The target is the 21S rRNA pseudouridine(2819) synthase from Rhodotorula.

Target sequence: MAAKRFPQAIKRAPRSVPVSVRPPAPRPAPPHVDVNVAYLDPSQLVLNKPNRCAIQGVHGSQQRSTWDAILADLRTNYGRPDVHPVHRLDKSTTGCLLVARTKQVAQRLSLQFQTGQVQRNYLAVVHGQLKQGYKGDIEARLRVDDDRVRVAWPDDAEADTLAAATAWECLAASDRYSLLRLSPRVGARKHQLRVHCADVLQAPIVGDFKLAPDADHGAALDEVGLPHDTVMLHADSIAFWSWDKETKKRQRITANATPPADFRRFCRAHRLALVTATGGDVDSSE

Starting minibinder sequence: SYVEAVVLFFKNNGALAERSARGVERLMSRASPEERREAGRLVVKHFREGEVNPLHAPAALGMLRALLRYVTDDEEVRRELRELIREIES

The two are predicted to dock like this:
């Protein structure tokens, strides 16, 4: 089901006819964005997506400007403006975004997502004190009502629900917050990690005002001076298969994206030691 | 089932005791009396078998007390839930 959205994941909604009372205003130039590329080869790349970036356009507005700026930066620095995202991250989720450089590669990568061959690990800061080394597996179906996602009730009709499972591990904890690794094991549903944390683990992700409005996100973010559009969720690593022409075999590629400054600042303030997928301390370079 | 859903909550018990207790209440308020009793039995079983980690004591206590409020007509299950609560409190 989710697989049918690619290649339509980038599709633009039909634009309505502009208001005929006056001529349309010229579109403003997209803002400049220095996009970080975590992995690059002739077939695909992995971006370190920044906050405030929607991957696909939004109707009748200039909200596509961040994605357009990323495309412009890629063209300038890599000479390949045609890119084909094969999955999505929420506007507020940072980190690994896998992008194919041809339609053929996009189709192959999309099949890997459909068949569960792509592994993703996320870092999240949640409300509450868990204990380092604690882990679990949340196997809970999801339901989408309009633009809201929730854990399905057991008596919801199965046809109206989506399979989803998320593995979690507590990497570090403070008295009020915990750093988790989250790994979608089944599904890659909209808001899956956020909903599983909020509704099953009962440990909402810090900054998730939409899906867990009852948690005190404002106080948490204000303590470290972070803006309220910050959600402490980062796509830390992605692993997938790519064809290697020289060996005539598939090779496993793993890309890692450094957590953004806001994420690192929150963790530092609460002594939540960050460990990347490679085991390095991301704060040592500062 | 509501039995499976509440067991899932206990196996993934969070650190926010009051929020966790409300989660159990939401599920059990929708569950039948038979489902409530079976949830009680399975939760006790999973604690005794080590399937639920007791090191999450504050959240586990909140959820156990909530579950106890909804198992009203099975004194054996109620006794077992009270015993678990006492063991975790000590």
């Amino acid at each position: 089901m989710a697989a049918k959205r690619f290649p339509q994941a980038i599709k633009r909604a039909p634009r309505s006819v502009p208001v005929s009372v006056r001529p349309p205003a010229p579109r403003p130039a997209p803002p400049h964005v220095d996009v970080n590329v975590a992995y690059l080869d002739p077939s695909q790349l992995v971006l370190n997506k920044p906050n405030r970036c929607a991957i696909q356009g939004v109707h009748g507005s200039q909200q596509r400007s961040t994605w357009d700026a990323i495309l412009a930066d890629l063209r300038t620095n890599y000479g390949r403006p045609d890119v084909h995202p094969v999955h999505r991250l929420d506007k507020s989720t940072t980190g690994c975004l896998l992008v194919a450089r041809t339609k053929q590669v996009a189709q192959r990568l999309s099949l890997q997502f459909q068949t569960g061959q792509v592994q993703r690990n996320y870092l999240a800061v949640v409300h509450g004190q868990l204990k380092q080394g604690y882990k679990g597996d949340i196997e809970a179906r999801l339901r989408v009502d309009d633009d809201r996602v929730r854990v399905a009730w057991p008596d919801d009709a199965e046809a109206d629900t989506l399979a989803a499972a998320t593995a979690w591990e507590c990497l570090a904890a403070s008295d009020r917050y915990s750093l988790l690794r989250l790994s979608p094991r089944v599904g890659a549903r909209k808001h899956q990690l956020r909903v599983h944390c909020a509704d099953v683990l009962q440990a909402p992700i810090v900054g998730d005002f939409k899906l867990a409005p009852d948690a005190d996100h404002g106080a948490a973010l204000d303590e470290v001076g972070l803006p309220h559009d910050t959600v402490m969720l980062h796509a830390d690593s992605i692993a997938f298969w790519s064809w290697d022409k020289e060996t005539k075999k598939r090779q496993r590629i793993t890309a890692n994206a450094t957590p953004p400054a806001d994420f690192r600042r929150f963790c530092r303030a609460h002594r939540l030691a960050l460990v990347t997928a490679t085991g390095g301390d991301v704060d040592s370079s500062e | 089932s509501y039995v499976e859903a509440v067991v899932l909550f206990f196996k993934n018990n969070g650190a926010l005791a009051e929020r966790s207790a409300r989660g159990v209440e939401r599920l059990m308020s929708r569950a039948s009396p038979e489902e409530r009793r079976e949830a009680g039995r399975l939760v006790v079983k999973h604690f005794r078998e080590g399937e639920v980690n007791p090191l999450h004591a504050p959240a586990a206590l909140g959820m156990l007390r909530a579950l106890l409020r909804y198992v009203t007509d099975d004194e054996e299950v109620r006794r077992e839930l009270r015993e678990l609560i006492r063991e975790i409190e000590s």

All structures and effects on binding described here are computed, and none is measured.

The first variant carries p.Arg30Ile in binder helix 2, where the arginine lies against target Trp153. It scores far below the starting design, which remains the baseline. No reliable binding mode emerges, perhaps because a short, branched side chain cannot extend along the indole ring as arginine can.

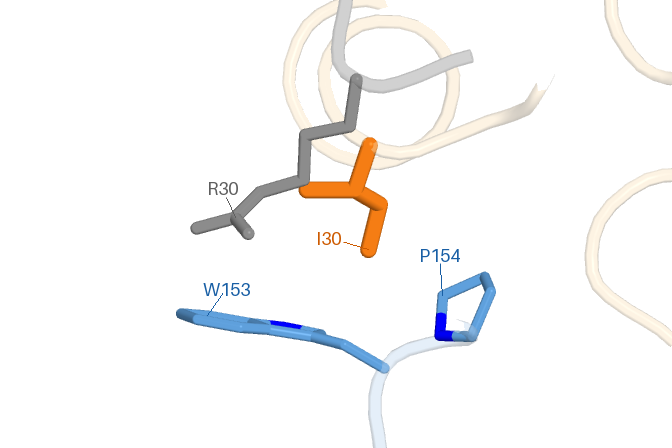
Binder p.Arg30Ile beside target Trp153 and Pro154, with the old side chain in gray, the new one in orange and target residues in blue. In every panel, a dashed line is a polar contact in that particular model; only those that persist from model to model count as bonds in the text.

In helix 1, p.Tyr2Glu replaces a tyrosine that rests on target Pro154 and Asp155 and hydrogen-bonds to the latter. Predicted affinity decreases sharply. The binder's placement becomes uncertain, plausibly because glutamate removes the ring and brings a negative charge toward Asp155.

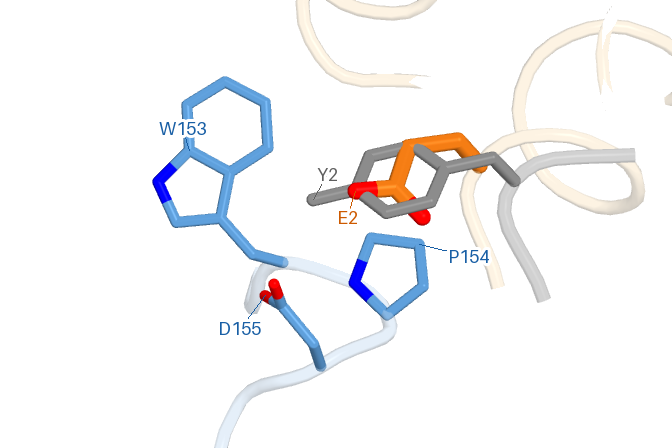
Binder p.Tyr2Glu, overlaid on the baseline pose, with target Trp153, Pro154 and Asp155.

The helix 2 pair p.Arg26Ser and p.Arg30His replaces one arginine that grazes target Trp153 and Gln202 and another that leans on Trp153. This variant scores far below the baseline and has no dependable pose. Shorter side chains may leave Trp153 uncovered, although the two effects cannot be separated.

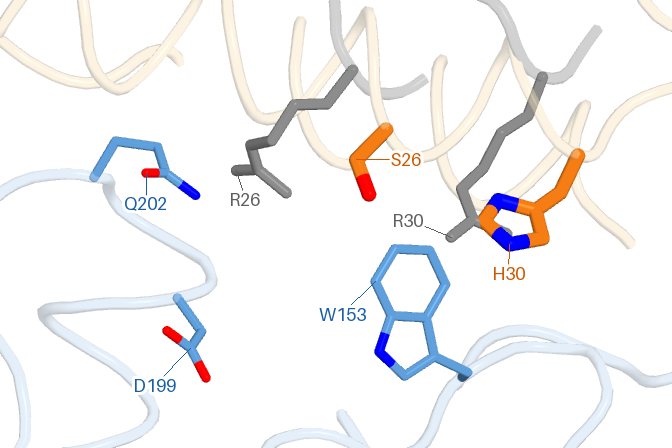
Binder p.Arg26Ser and p.Arg30His with target Trp153, Asp199 and Gln202.

The substitution p.His46Arg alters a helix 3 residue with no persistent target contact. A large decrease in predicted affinity follows, and the complex is poorly defined. The contacts do not explain this result.

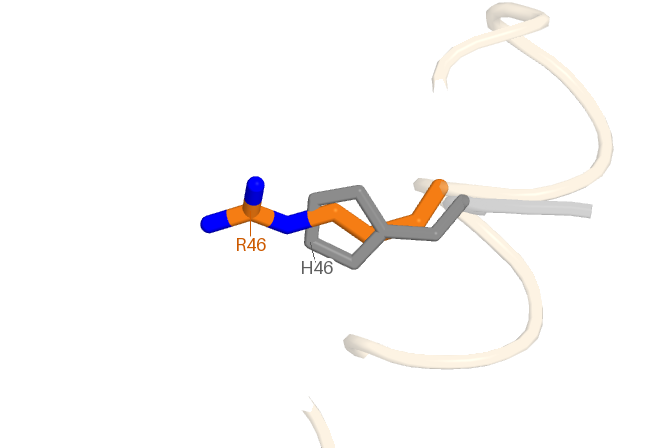
Binder p.His46Arg, with no target residue near enough to draw.

In the loop between helices 1 and 2, p.Leu16Val changes a leucine that sits against target His127 and Gly128. The variant scores far below the baseline, without a credible bound arrangement. Valine is still hydrophobic, but may be too short to reach this target loop.

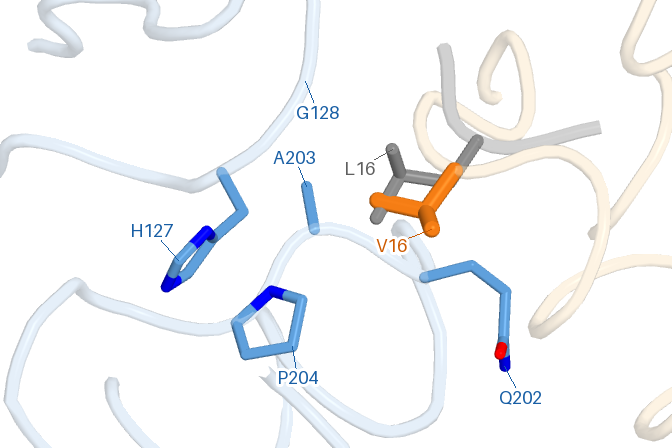
Binder p.Leu16Val with target His127, Gly128, Gln202, Ala203 and Pro204.

With p.Tyr2Val, the binder again exchanges the tyrosine that contacts target Pro154 and Asp155. Predicted affinity decreases steeply, and docking is unresolved. Since a neutral replacement also fares poorly, loss of the ring or its hydroxyl is a likelier common cause than charge alone.

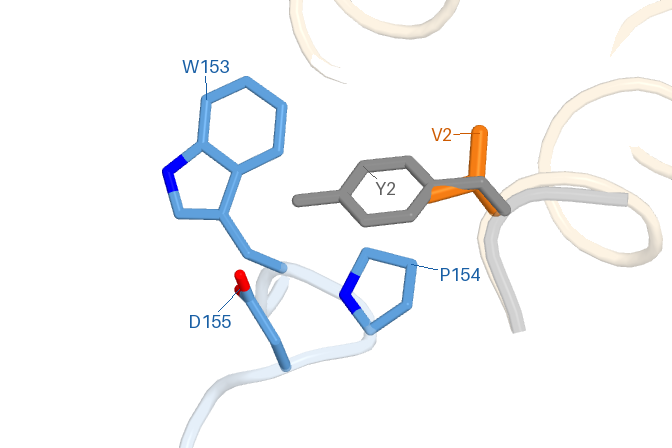
Binder p.Tyr2Val, overlaid on the baseline pose, with target Trp153, Pro154 and Asp155.

The next variant combines p.Gly14Leu, p.Ser20Gln and p.Arg30Trp. The loop glycine brushes target Leu130 and Leu201, while in helix 2 the serine meets target Gln202 and the arginine meets Trp153. The combination scores far below the baseline and cannot be placed reliably. Added bulk may crowd the interface or restrict the loop, but no single substitution can be blamed.

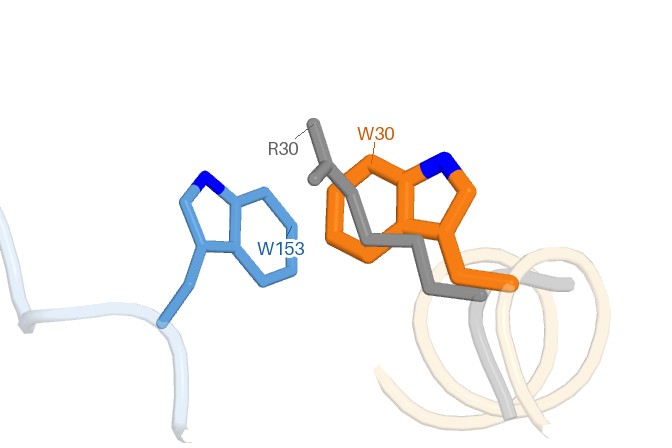
Binder p.Arg30Trp, overlaid on the baseline pose, with target Trp153.

Together, p.Ala15Asn and p.Arg22Glu change a loop alanine nestled against target Gly128, Gln129 and Leu130 and a helix 2 arginine salt-bridged to target Asp214. Predicted affinity decreases greatly, leaving no trustworthy pose. Repulsion from Asp214, a poor fit for the larger, polar asparagine, or both could be responsible.

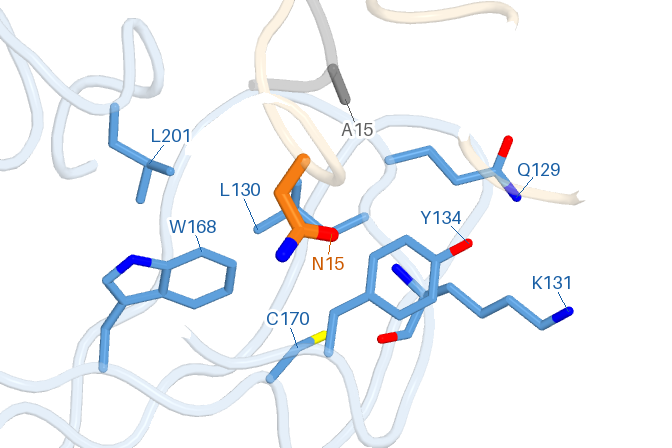
Binder p.Ala15Asn, overlaid on the baseline pose, with target residues including Gln129, Leu130, Tyr134 and Trp168.

Another variant joins the loop substitutions p.Val52Ile and p.Asn53Ile to p.Arg69Glu in helix 4. Of the original residues, only the asparagine reaches the target, lightly touching Tyr134. The variant scores above the baseline, and all three substitutions are carried forward. None of the new residues contacts the target consistently, and binder Ser20 loosens from target Gln202, so the contacts leave the gain unexplained.

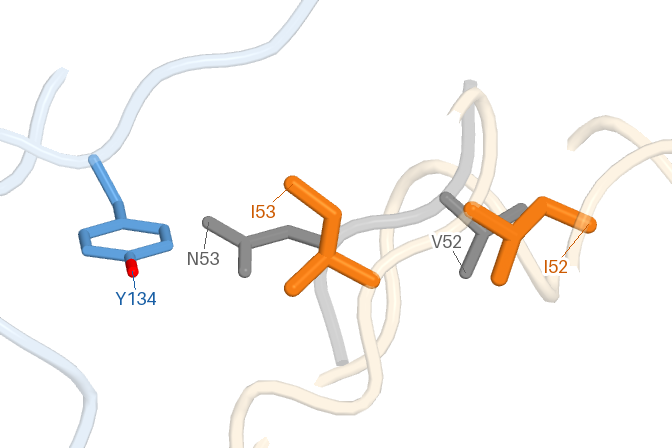
Binder p.Val52Ile and p.Asn53Ile with target Tyr134.

In helix 1, p.Phe9Met replaces a ring that rests on target Val200. Predicted affinity increases, and methionine joins the baseline. It only skims target Asp199, Val200 and Gln202, so any advantage may come from a flexible chain fitting this partly polar surface more easily.

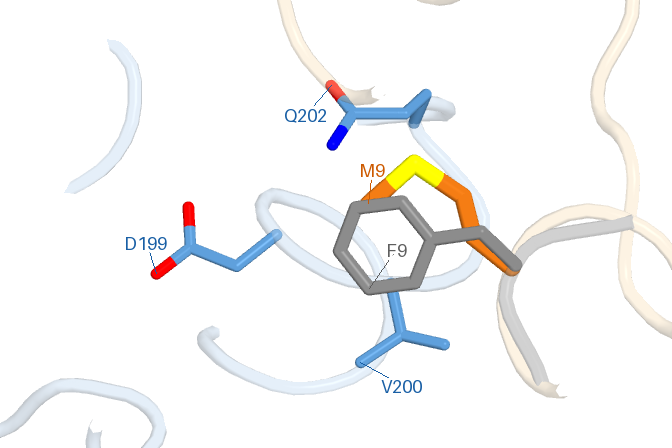
Binder p.Phe9Met with target Asp199, Val200 and Gln202.

The set p.Met9Glu, p.Ala15Ser and p.Ser20Pro alters that methionine, the loop alanine against target Gly128 and Gln129, and the helix 2 serine now just grazing target Gln202. It scores far below the baseline, with no settled binding mode. Glutamate could repel target Asp199, serine adds polarity at a close contact, and proline could distort the helix, but their contributions are unresolved.

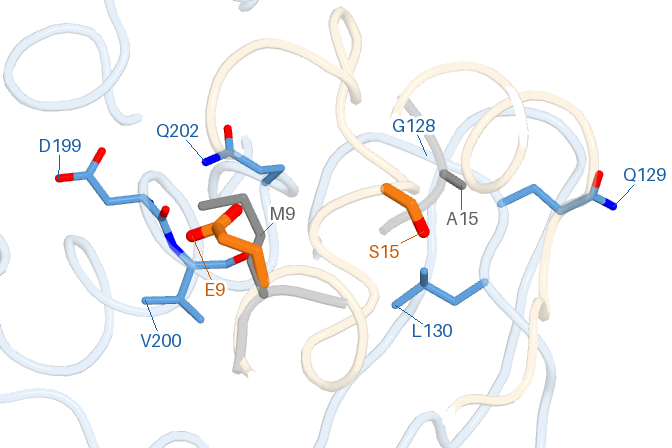
Binder p.Met9Glu and p.Ala15Ser, overlaid on the baseline pose, with target Gly128, Gln129, Leu130, Asp199, Val200 and Gln202.

The substitutions p.Tyr2Trp and p.Ala15Trp replace the tyrosine on target Pro154 and Asp155 and the alanine on target Gly128 and Gln129. The result is a large decrease in predicted affinity. Binder Trp2 covers target Trp153, Pro154 and Asp155 but lacks the hydrogen bond, while binder Trp15 reaches additionally to target Val126, Leu130, Trp168, Leu180 and Ala203. Binder Asn12 shifts its packing from target Ile138 to Leu201. The extra contact apparently fails to offset the missing bond, a displaced loop, or both.

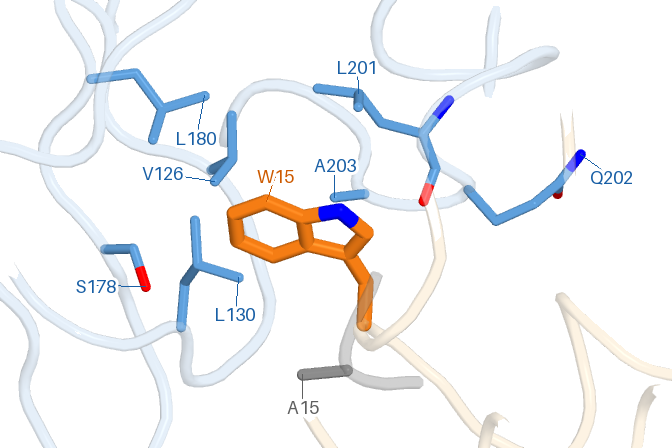
Binder p.Ala15Trp with target residues including Val126, Leu130, Leu180, Leu201 and Ala203.

Next come p.Ala17Pro at the start of helix 2 and p.Leu42Val in helix 3, neither at a site of sustained target contact. The pair scores above the baseline and is retained. The new residues also stay clear of the target, suggesting an indirect effect, such as proline stiffening the exit from the binding loop or valine adjusting the binder's own packing.

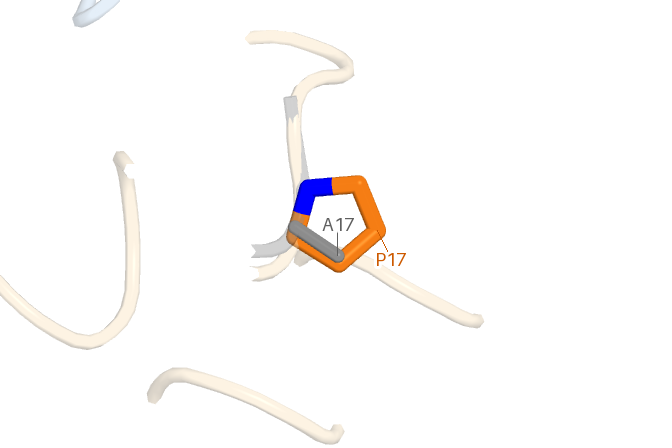
Binder p.Ala17Pro, with no target residue near enough to draw.

The substitution p.Arg30Gln changes the helix 2 arginine that lies on target Trp153 and, in this baseline, also forms a salt bridge with target Asp155. Predicted affinity decreases, so arginine stays. Glutamine keeps the Trp153 contact, and binder Tyr2 and Leu8 gain contacts with target Trp153 and Ala140, respectively. The lost salt bridge probably outweighs these additions.

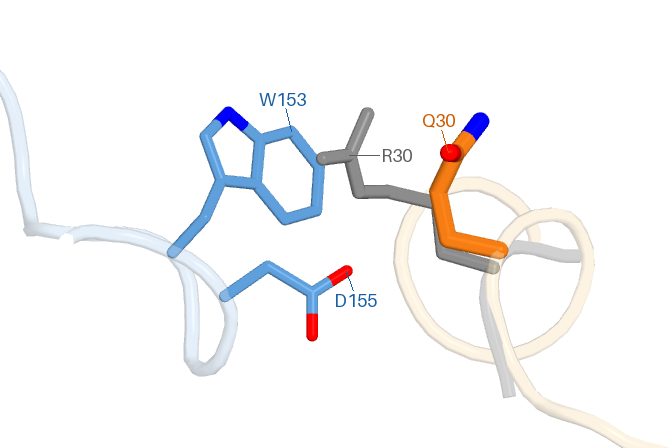
Binder p.Arg30Gln with target Trp153 and Asp155.

Also in helix 2, p.Arg19Glu is paired with p.Ser20Arg. Binder Arg19 hydrogen-bonds to target Gln202 and the Ala198 backbone, lies along Gln202 and Pro204, and forms a salt bridge with Asp214, whereas the serine merely brushes Gln202. The variant scores far below the baseline, and its position on the target is uncertain. Charge reversal beside Asp214 is a plausible cause, though the bulky new arginine may contribute.

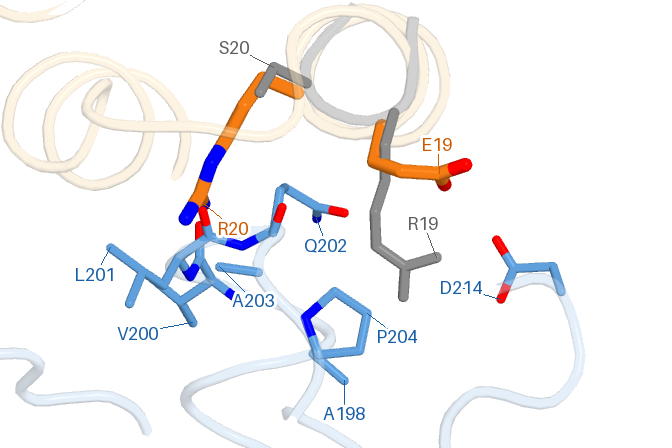
Binder p.Arg19Glu and p.Ser20Arg, overlaid on the baseline pose, with target residues including Ala198, Gln202, Pro204 and Asp214.

On its own, p.Arg19His replaces the same arginine spanning target Ala198, Gln202, Pro204 and Asp214. Predicted affinity decreases sharply. Histidine retains only the Pro204 contact, and binder Arg22 also loses its salt bridge to Asp214. This polar network appears to depend on arginine's reach and charge.

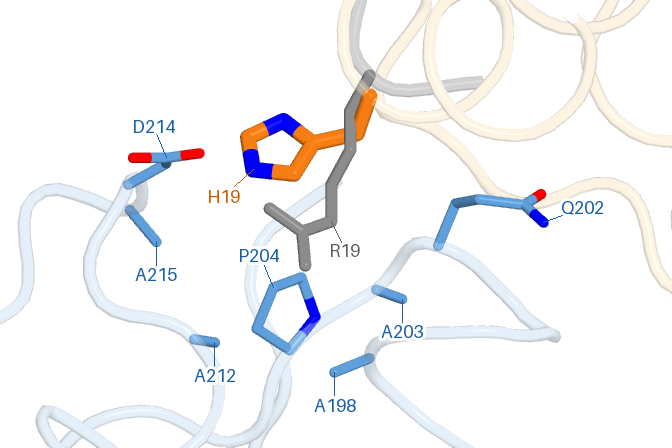
Binder p.Arg19His with target residues including Ala198, Gln202, Pro204 and Asp214.

The best design overall carries p.Phe9Met, p.Ala17Pro, p.Leu42Val, p.Val52Ile, p.Asn53Ile and p.Arg69Glu. It scores far above the starting design, and its interface is predicted with confidence.

Final sequence: SYVEAVVLMFKNNGALPERSARGVERLMSRASPEERREAGRVVVKHFREGEIIPLHAPAALGMLRALLEYVTDDEEVRRELRELIREIES

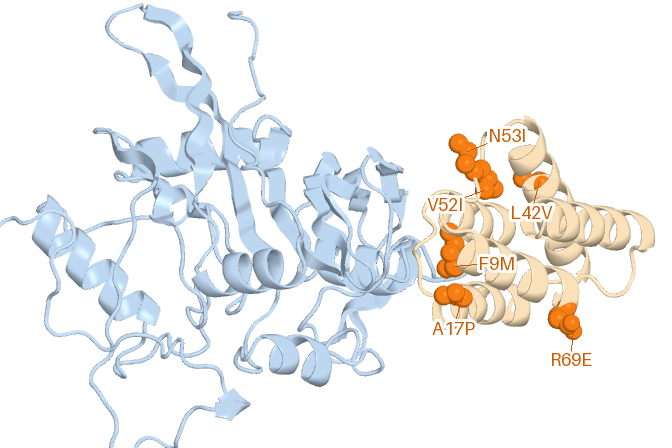
The final complex, with the target in pale blue, the binder in pale orange and side chains that differ from the start as orange spheres.

Against this target, the predictions favor long, positively charged side chains along binder helix 2: Arg19 for the site formed by target Ala198, Gln202, Pro204 and Asp214, and Arg30 for target Trp153 and Asp155. Binder Arg22 also pairs with Asp214, though it is never changed alone. In helix 1, they favor tyrosine at position 2, offering a ring and a hydrogen bond to target Pro154 and Asp155, and methionine over phenylalanine at position 9, which finally rests on target Gln202. In the following loop, they favor Leu16 against target His127 and Gly128. Small residues also seem preferable at binder Ala15 and at Gly14, whose backbone hydrogen-bonds to that of target Leu201, although this evidence comes from combined substitutions.

The rest of the modelled interface is untested by substitution. Binder Asn12 hydrogen-bonds to target Trp168 and the Asp137 backbone, and binder Leu8, Leu27 and Leu55 cover target Val200, Trp153 and Tyr134, respectively. The predictions disfavor variants that shorten the side chains at binder positions 2, 16, 19 or 30, put acidic residues near the target's aspartates, or add bulk at positions 14 and 15. Residues outside the interface also deserve attention, since substitutions there move predicted affinity in both directions.